The binder covered a largely hydrophobic surface of a DJ-1/PfpI domain-containing protein from Actinomycetes, made up of a β-strand, the loop after it and the flanking helices. In the starting design, an 88-residue minibinder, the third strand paired with that target strand, while the first helix and fourth strand lay on either side. All structures and binding outcomes described here were predicted by computation, and none was measured in an assay.

Target sequence: MSKVQAYNHLDRADELTVDVTTGDARAGDFAALVLPGGVANGDQLRTQPAAVAFVKAFADTGKPIAVICHGGWVLIEADLVRGRRLTSWRSLQTDYRNAGATWVDEEVVVDGTGGFTLISSRKPDDLPAFDKELLNALE

Starting binder, the first working design: DFSDDEEEFLELLKSLLILVDGADDDVAVKLSVDDDGNVYIRFDDSDDAYLISYADDDPVDLSDFDFIFALRRTRDGRRIDPIPYRRR

Structure prediction before any mutation:
């Protein structure tokens, strides 16, 4: 790591040491949520009540959620995929079906049911399509 | 171990930074931590870094954390905020 000039965001840098389980005020600051992949990231994140609660609170805002690869485990934990059409890393197929979703093998799926737009992709090769739809959802 | 997760994490972060900042898609993105525990995001082709803070302010090993990313609109455009969750 080199020494660098950095922005010190004094307005909330020190206060962001607080748990992100805080309610609608923090969700109100964001235009979209993006759930990254990674086997360990997805597996651990779904076991953290604060993370699940944040995702639930964000979904209640109606703003877009985009998810890729293994990131969907936290959505399944939050019970946010029932009745939706989506994709993911292929290993989550049965998990999604058991949670009530329709899994498809597509590089990106945009689902508008359930009160918010859910954008989903399978793997990093799908990122160009993922980003295009995420940008569309952000206007 | 977690190196595959780290690469997927950084690839997503890079694509999001390109999306919101208009950077070229061949630029690498790295996360780094200074001696005080502040986390920074930088593009490989720049000396500039963007500060991200963690919830507990301890010096951090990035492998100790899981992340959600959030996008926000600011006066100057869009911004990406990694939201860290400490592993147990």

## Mutant 1: Phe2→Ala/Arg72→Val

Binder Phe2 rested on target Ala40, and Arg72, in the pairing strand, on target Phe30. Predicted affinity fell sharply, and the mutant could not be placed reliably. Both shorter side chains may have given up useful packing.

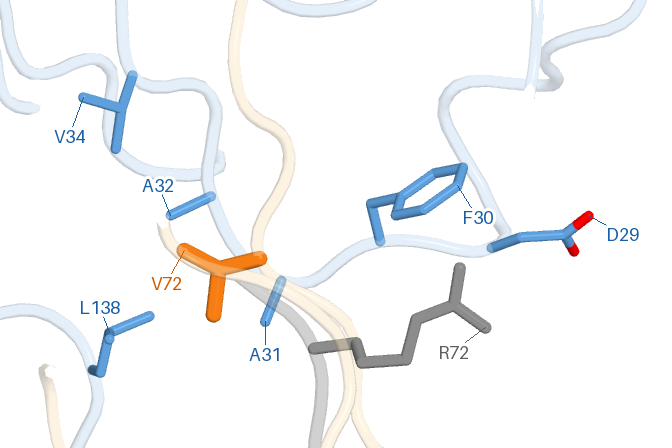
Arg72→Val, with the old side chain gray, the new one orange and target residues, including Asp29 and Phe30, blue. Here and below, any dashes link polar atoms that lie close in one sampled model; the text follows the consensus of the predictions, so the two can differ.

## Mutant 2: Asp5→Tyr/Leu71→Glu

In the first helix, Asp5 hydrogen-bonded to the backbone of target Val39, Ala40 and Asn41. Binder Leu71 paired with the target strand and packed against target Ala32, Val34 and Leu134. The mutations caused a steep fall in predicted affinity and left no dependable pose. Tyrosine probably could not reproduce the carboxylate's hydrogen bonds, and glutamate would put a charge among nonpolar groups.

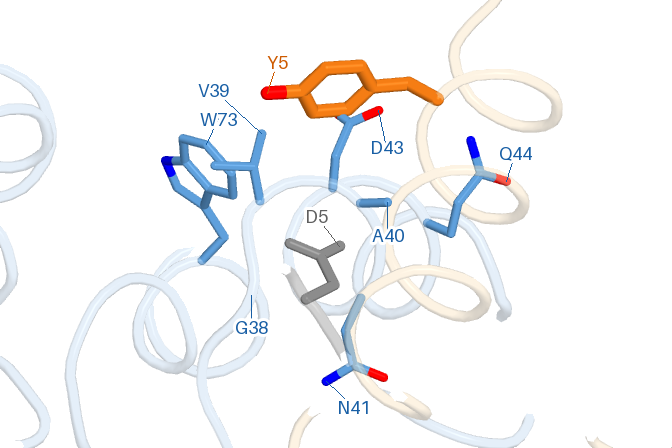
Asp5→Tyr, overlaid on the earlier pose beside target Gly38 through Asn41.

## Mutant 3: Tyr54→Phe/Ile83→His

The binder's loop residue Tyr54 grazed target Thr17, while Ile83, in the fourth strand, lay against target Phe30 and Phe54. Predicted affinity dropped a long way, with no convincing complex. The more polar histidine may have suited that patch poorly, though its effect was not isolated.

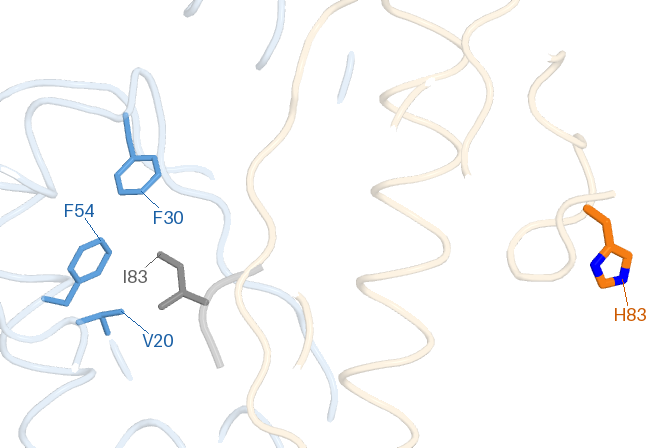
Ile83→His, overlaid on the earlier pose near target Val20, Phe30 and Phe54.

## Mutant 4: Asp66→Val/Leu71→Glu

Asp66, early in the pairing strand, touched target Asn41, Gln44 and Leu45 and hydrogen-bonded to Gln48; binder Leu71 occupied its nonpolar site. Predicted affinity fell heavily, and the pose was uncertain. Glu71, shared with mutant 2, was the likelier cause.

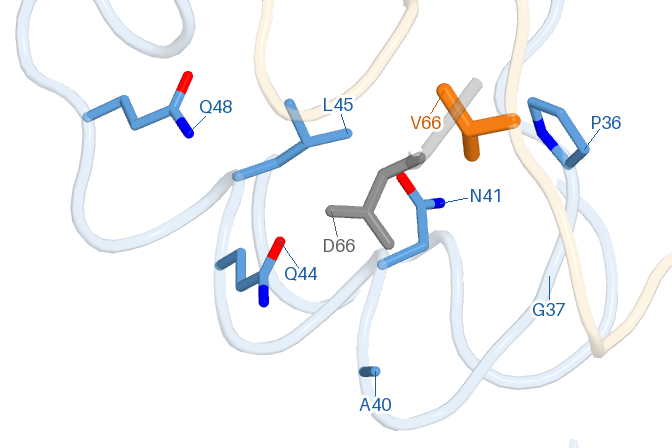
Asp66→Val near target Asn41, Gln44, Leu45 and Gln48.

## Mutant 5: Val33→Arg/Arg73→Lys

Val33, in the binder's first strand, just reached target Met1, and Arg73 hydrogen-bonded to the backbone of target Leu138. Predicted affinity rose, and this became the working design. Arg33 packed against target Leu10 and made main-chain hydrogen bonds with Asp11 and Ala13, while its binder neighbours also met Ala13. This new patch plausibly outweighed the hydrogen bond that Lys73 gave up.

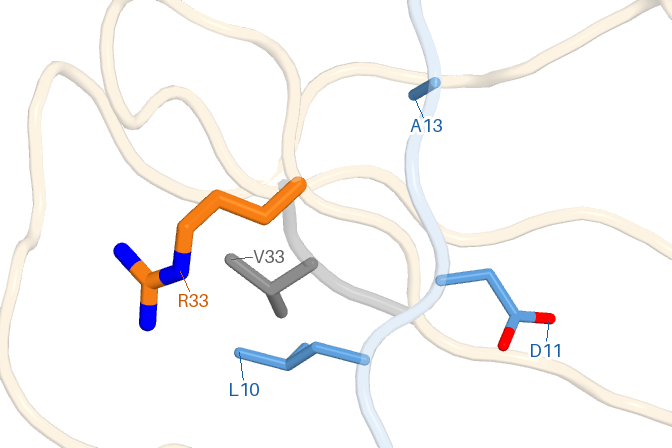
Val33→Arg by target Leu10, Asp11 and Ala13, with the old binder overlaid on the new pose.

## Mutant 6: Asp21→Ala/Asp48→Ala

Binder Asp21, in the first helix, had no lasting target contact, and Asp48, in the second, brushed target Thr17. The pair raised predicted affinity and was kept. Neither alanine engaged the target, but the binder shifted, bringing its Val20 onto target Asp131 and Leu135 as its Leu19 lost packing. Removing negative charge may have helped against an acidic target.

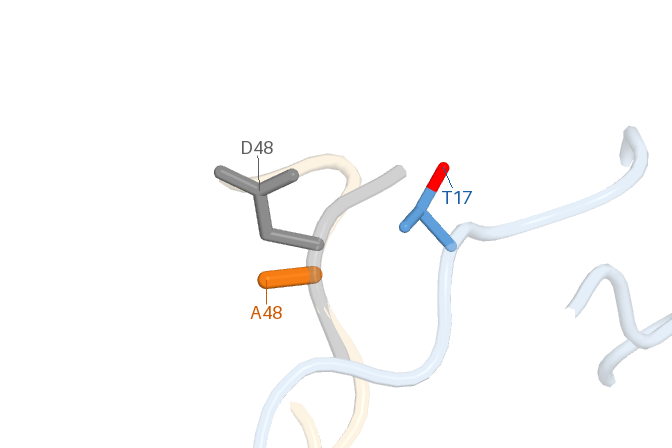
Asp48→Ala near target Thr17.

## Mutant 7: Ser15→Gly/Arg87→Glu

Binder Ser15 sat against target Leu127 and hydrogen-bonded to Asp131; Arg87, in the tail, skimmed target Ala40, Asn41 and Gln44. A large fall in predicted affinity followed, without a trustworthy pose. Glycine removed the hydroxyl and may have loosened the first helix, though the charge reversal could also have contributed.

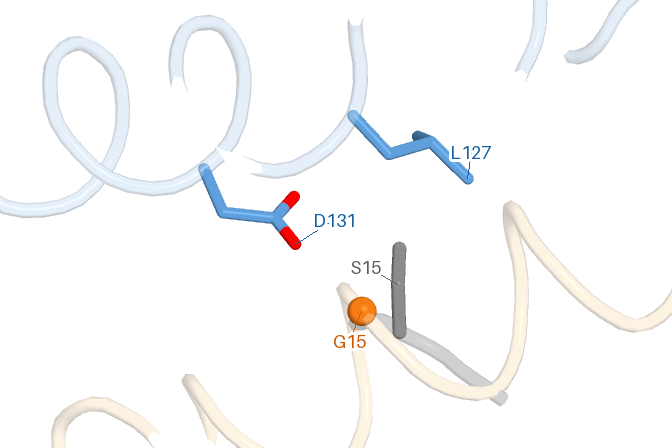
Ser15→Gly facing target Leu127 and Asp131.

## Mutant 8: Ser32→Phe/Arg78→Ile

Ser32, in the first strand, contacted target Tyr7, and Arg78, in the fourth, target Leu135. Predicted affinity fell. In the shifted pose, Phe32 only grazed target Gln5, and Ile78 target Leu135 and Leu138, so the added hydrophobic surface apparently found nowhere to sit snugly.

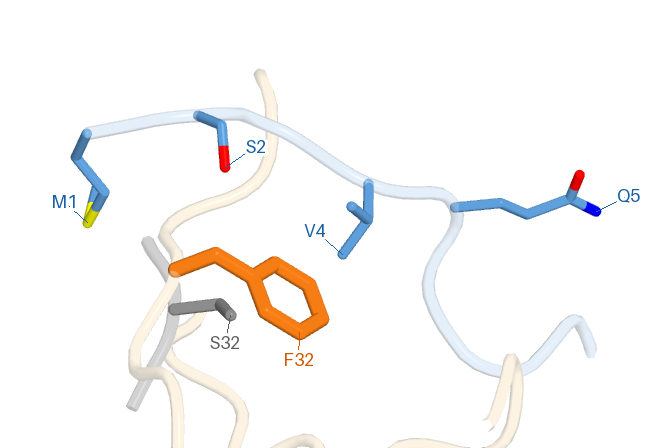
Ser32→Phe near target Val4 and Gln5, with the old binder overlaid on the new pose.

## Mutant 9: Leu31→Phe/Asp66→Ser

Binder Leu31 lightly touched target Tyr7, and Asp66 lay against target Asn41, Gln44 and Leu45. Predicted affinity was essentially unchanged, so the working design stayed. Phe31 made no persistent contact, while Ser66 kept Asn41 and Leu45, suggesting that the carboxylate was dispensable.

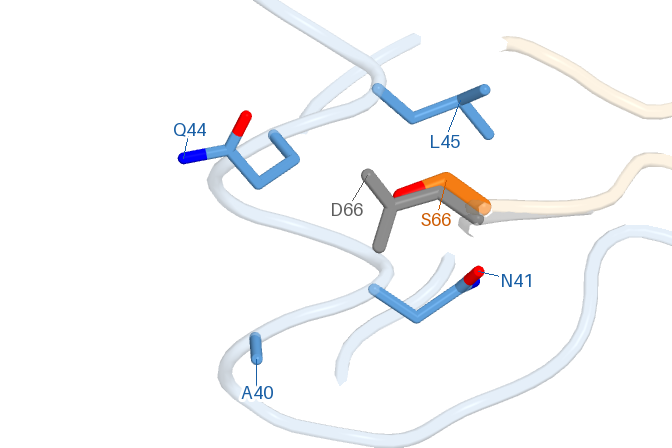
Asp66→Ser beside target Asn41, Gln44 and Leu45.

## Mutant 10: Phe2→Tyr/Asp66→Ser

Binder Phe2 by now had no stable target contact, and Asp66 still met target Asn41, Gln44 and Leu45. This combination raised predicted affinity and was carried forward. Ser66 behaved as before and Tyr2 found no partner, but a shift brought binder Leu31 onto target Tyr7, Ile68 onto target Phe54 and Arg87 onto target Ala40. The mutated residues' own contacts did not explain the gain.

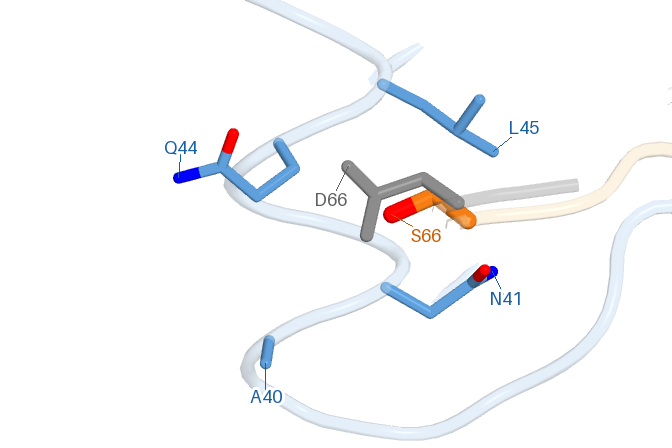
Asp66→Ser with target Ala40, Asn41, Gln44 and Leu45.

## Mutant 11: Tyr50→Arg/Phe67→Tyr

Tyr50, in the second helix, lacked a regular target partner, while binder Phe67 made a backbone hydrogen bond to target Asn41. Predicted affinity went up, and both mutations joined the working design. Tyr67 kept that bond, and Arg50 remained unengaged. The benefit may have been indirect, since the binder resettled with its Phe9 on target Pro36, its Tyr54 on target Arg12 and its Asp57 bonded to target Gln5.

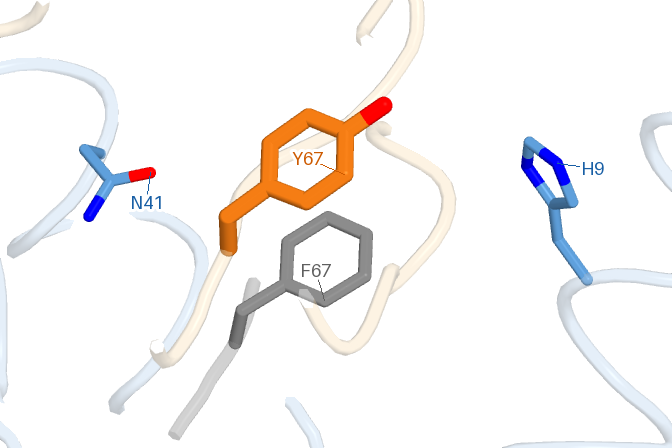
Phe67→Tyr near target His9 and Asn41.

## Mutant 12: Leu51→Asp/Ile83→Arg

Binder Leu51, in the second helix, made no consistent target contact; Ile83 now nestled against target Ala13, Leu16 and Phe54. Predicted affinity plunged, and no reliable pose emerged. Arginine probably fitted that nonpolar site badly, and Asp51 might have disturbed the binder's fold.

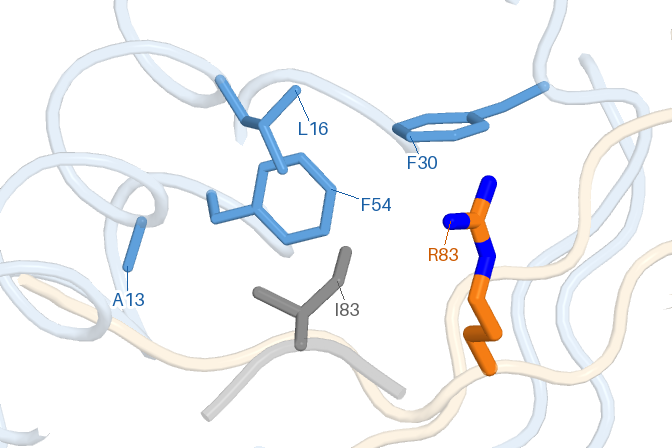
Ile83→Arg, overlaid on the earlier pose among target Ala13, Leu16, Phe30 and Phe54.

## Mutant 13: Lys14→Glu/Ala49→Leu

Neither Lys14 nor Ala49, in the binder's first and second helices, steadily touched the target. Mutating them lowered predicted affinity. Leu49 stayed uninvolved, but Glu14 lay against target Leu127 and Asp131, placing like charges together. That repulsion, along with binder Asp5 losing target Gly38 and Val39, could explain the fall.

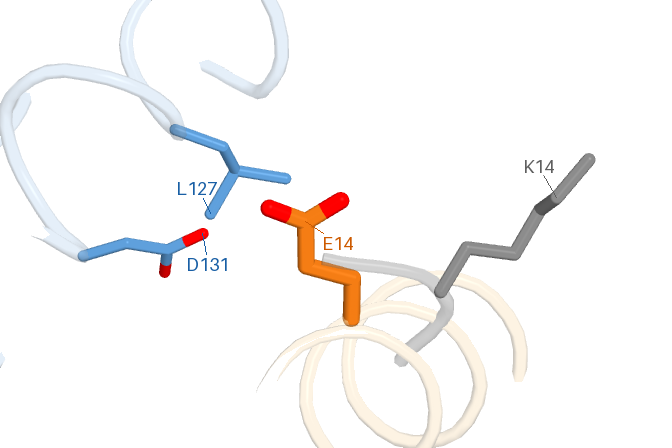
Lys14→Glu next to target Leu127 and Asp131.

## Mutant 14: Ile68→Leu/Ala70→Pro

In the pairing strand, Ile68 fitted among target Leu33, Leu35, Leu45 and Phe54, and Ala70 touched target Phe30. The fall in predicted affinity was large. Leu68 traded target Leu33 and Leu35 for Ala51 and Val55, while Pro70 met target Phe30 and Leu33. Proline suits strands poorly, and leucine's different branching may have spoiled the fit.

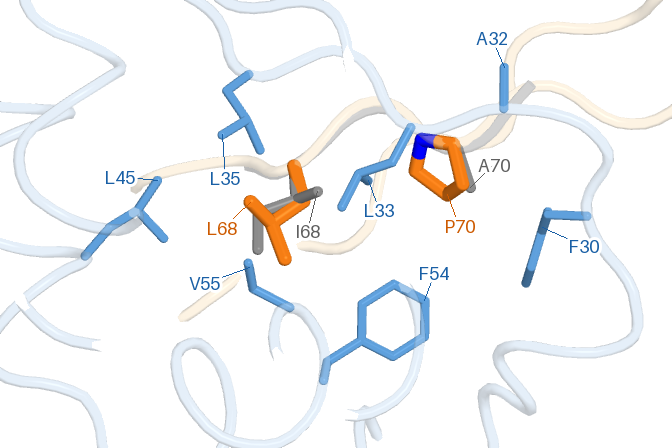
Ile68→Leu/Ala70→Pro near target Phe30, Leu33, Leu35 and Phe54, with the old binder overlaid on the new pose.

## Mutant 15: Lys73→Met/Arg86→Lys

Binder Lys73 brushed target Asp29 and Ala31. Arg86, in the fourth strand, lay on target Leu10, near Lys3, with a backbone hydrogen bond to Gln48. Predicted affinity declined. Met73 packed against Ala31 and Lys86 kept the bond, but the Leu10 contact disappeared, as did binder loop contacts with target Gln5, His9 and Arg12. Those losses probably dominated.

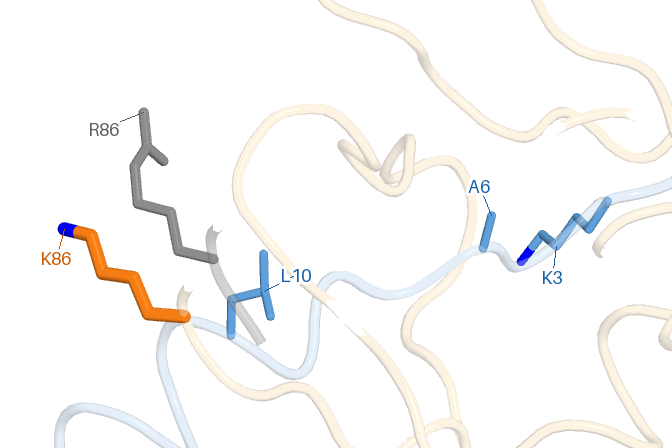
Arg86→Lys near target Lys3, Ala6 and Leu10.

## Mutant 16: Pro59→Asp/Ile68→Leu

Pro59, in a binder loop, rested on target Met1, and Ile68 filled its leucine-lined site. Predicted affinity fell steeply. Asp59 let go of Met1, Leu68 lost target Leu45, and the first helix's contacts rearranged. A second large loss with Leu68 suggested that shape mattered here, although it was never mutated alone.

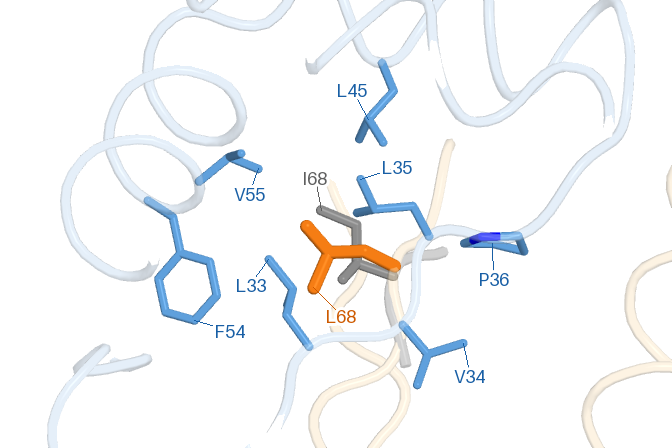
Ile68→Leu among target Leu33, Leu35, Leu45 and Phe54.

## Mutant 17: Ala49→Leu/Ile83→Arg

Binder Ala49 had no firm target contact, whereas Ile83 touched target Ala13, Leu16 and Phe54. Predicted affinity dropped sharply. The binder adopted a different pose in which neither new residue held the target, consistent with position 83 needing a nonpolar side chain.

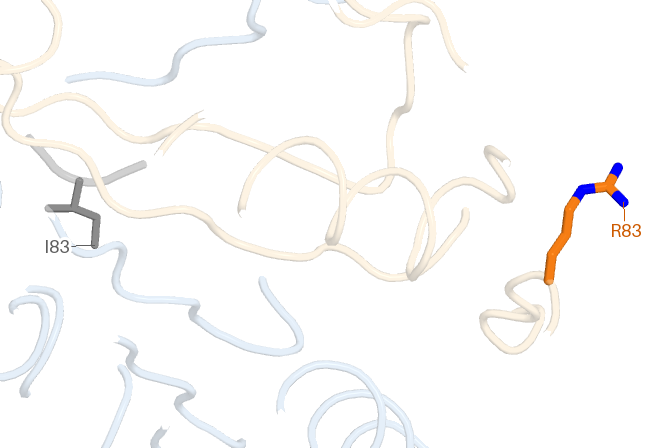
Ile83→Arg, with the old binder overlaid on the new pose and no target residue near enough to draw.

## The final design

Mutant 11 was the best design, with predicted affinity far above the start. It carried Phe2→Tyr/Asp21→Ala/Val33→Arg/Asp48→Ala/Tyr50→Arg/Asp66→Ser/Phe67→Tyr/Arg73→Lys.

Final sequence: DYSDDEEEFLELLKSLLILVAGADDDVAVKLSRDDDGNVYIRFDDSDAARLISYADDDPVDLSDFSYIFALRKTRDGRRIDPIPYRRR

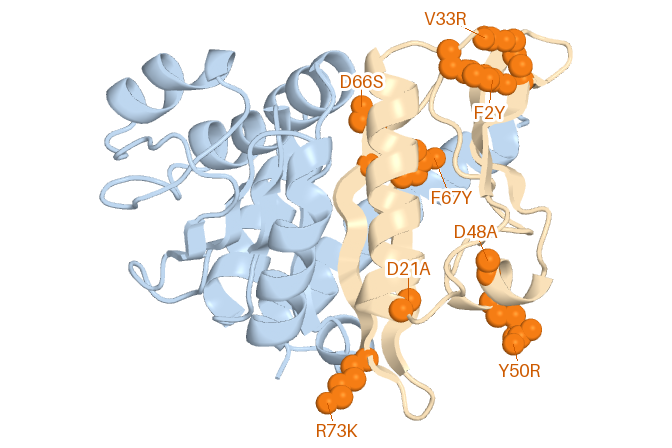
The final complex, with the target pale blue, the binder pale orange and side chains that differ from the start as orange spheres.

## What the target wants

The predictions favored preserving the central strand, with binder Phe69 and Leu71 bonded to the target backbone. Around it they favored nonpolar anchors: isoleucine rather than leucine at binder position 68, leucine at 71 against target Val34 and Leu134, and isoleucine at 83 against target Phe54. In the first helix, the best design kept Leu12 and Leu16 on target Val34, and small hydrogen-bonding side chains at positions 5 and 15 for the target's Val39 backbone and Asp131.

Predicted gains came around this core, often with a shifted pose and no new contact by the mutated residue; even Arg33's patch did not persist in the final model. Because mutations came in pairs, individual assignments remain inferences. With that caution, the predictions favored avoiding polar or charged residues at binder positions 71 and 83, proline in the pairing strand, glycine at 15, and an acid at 14 facing target Asp131.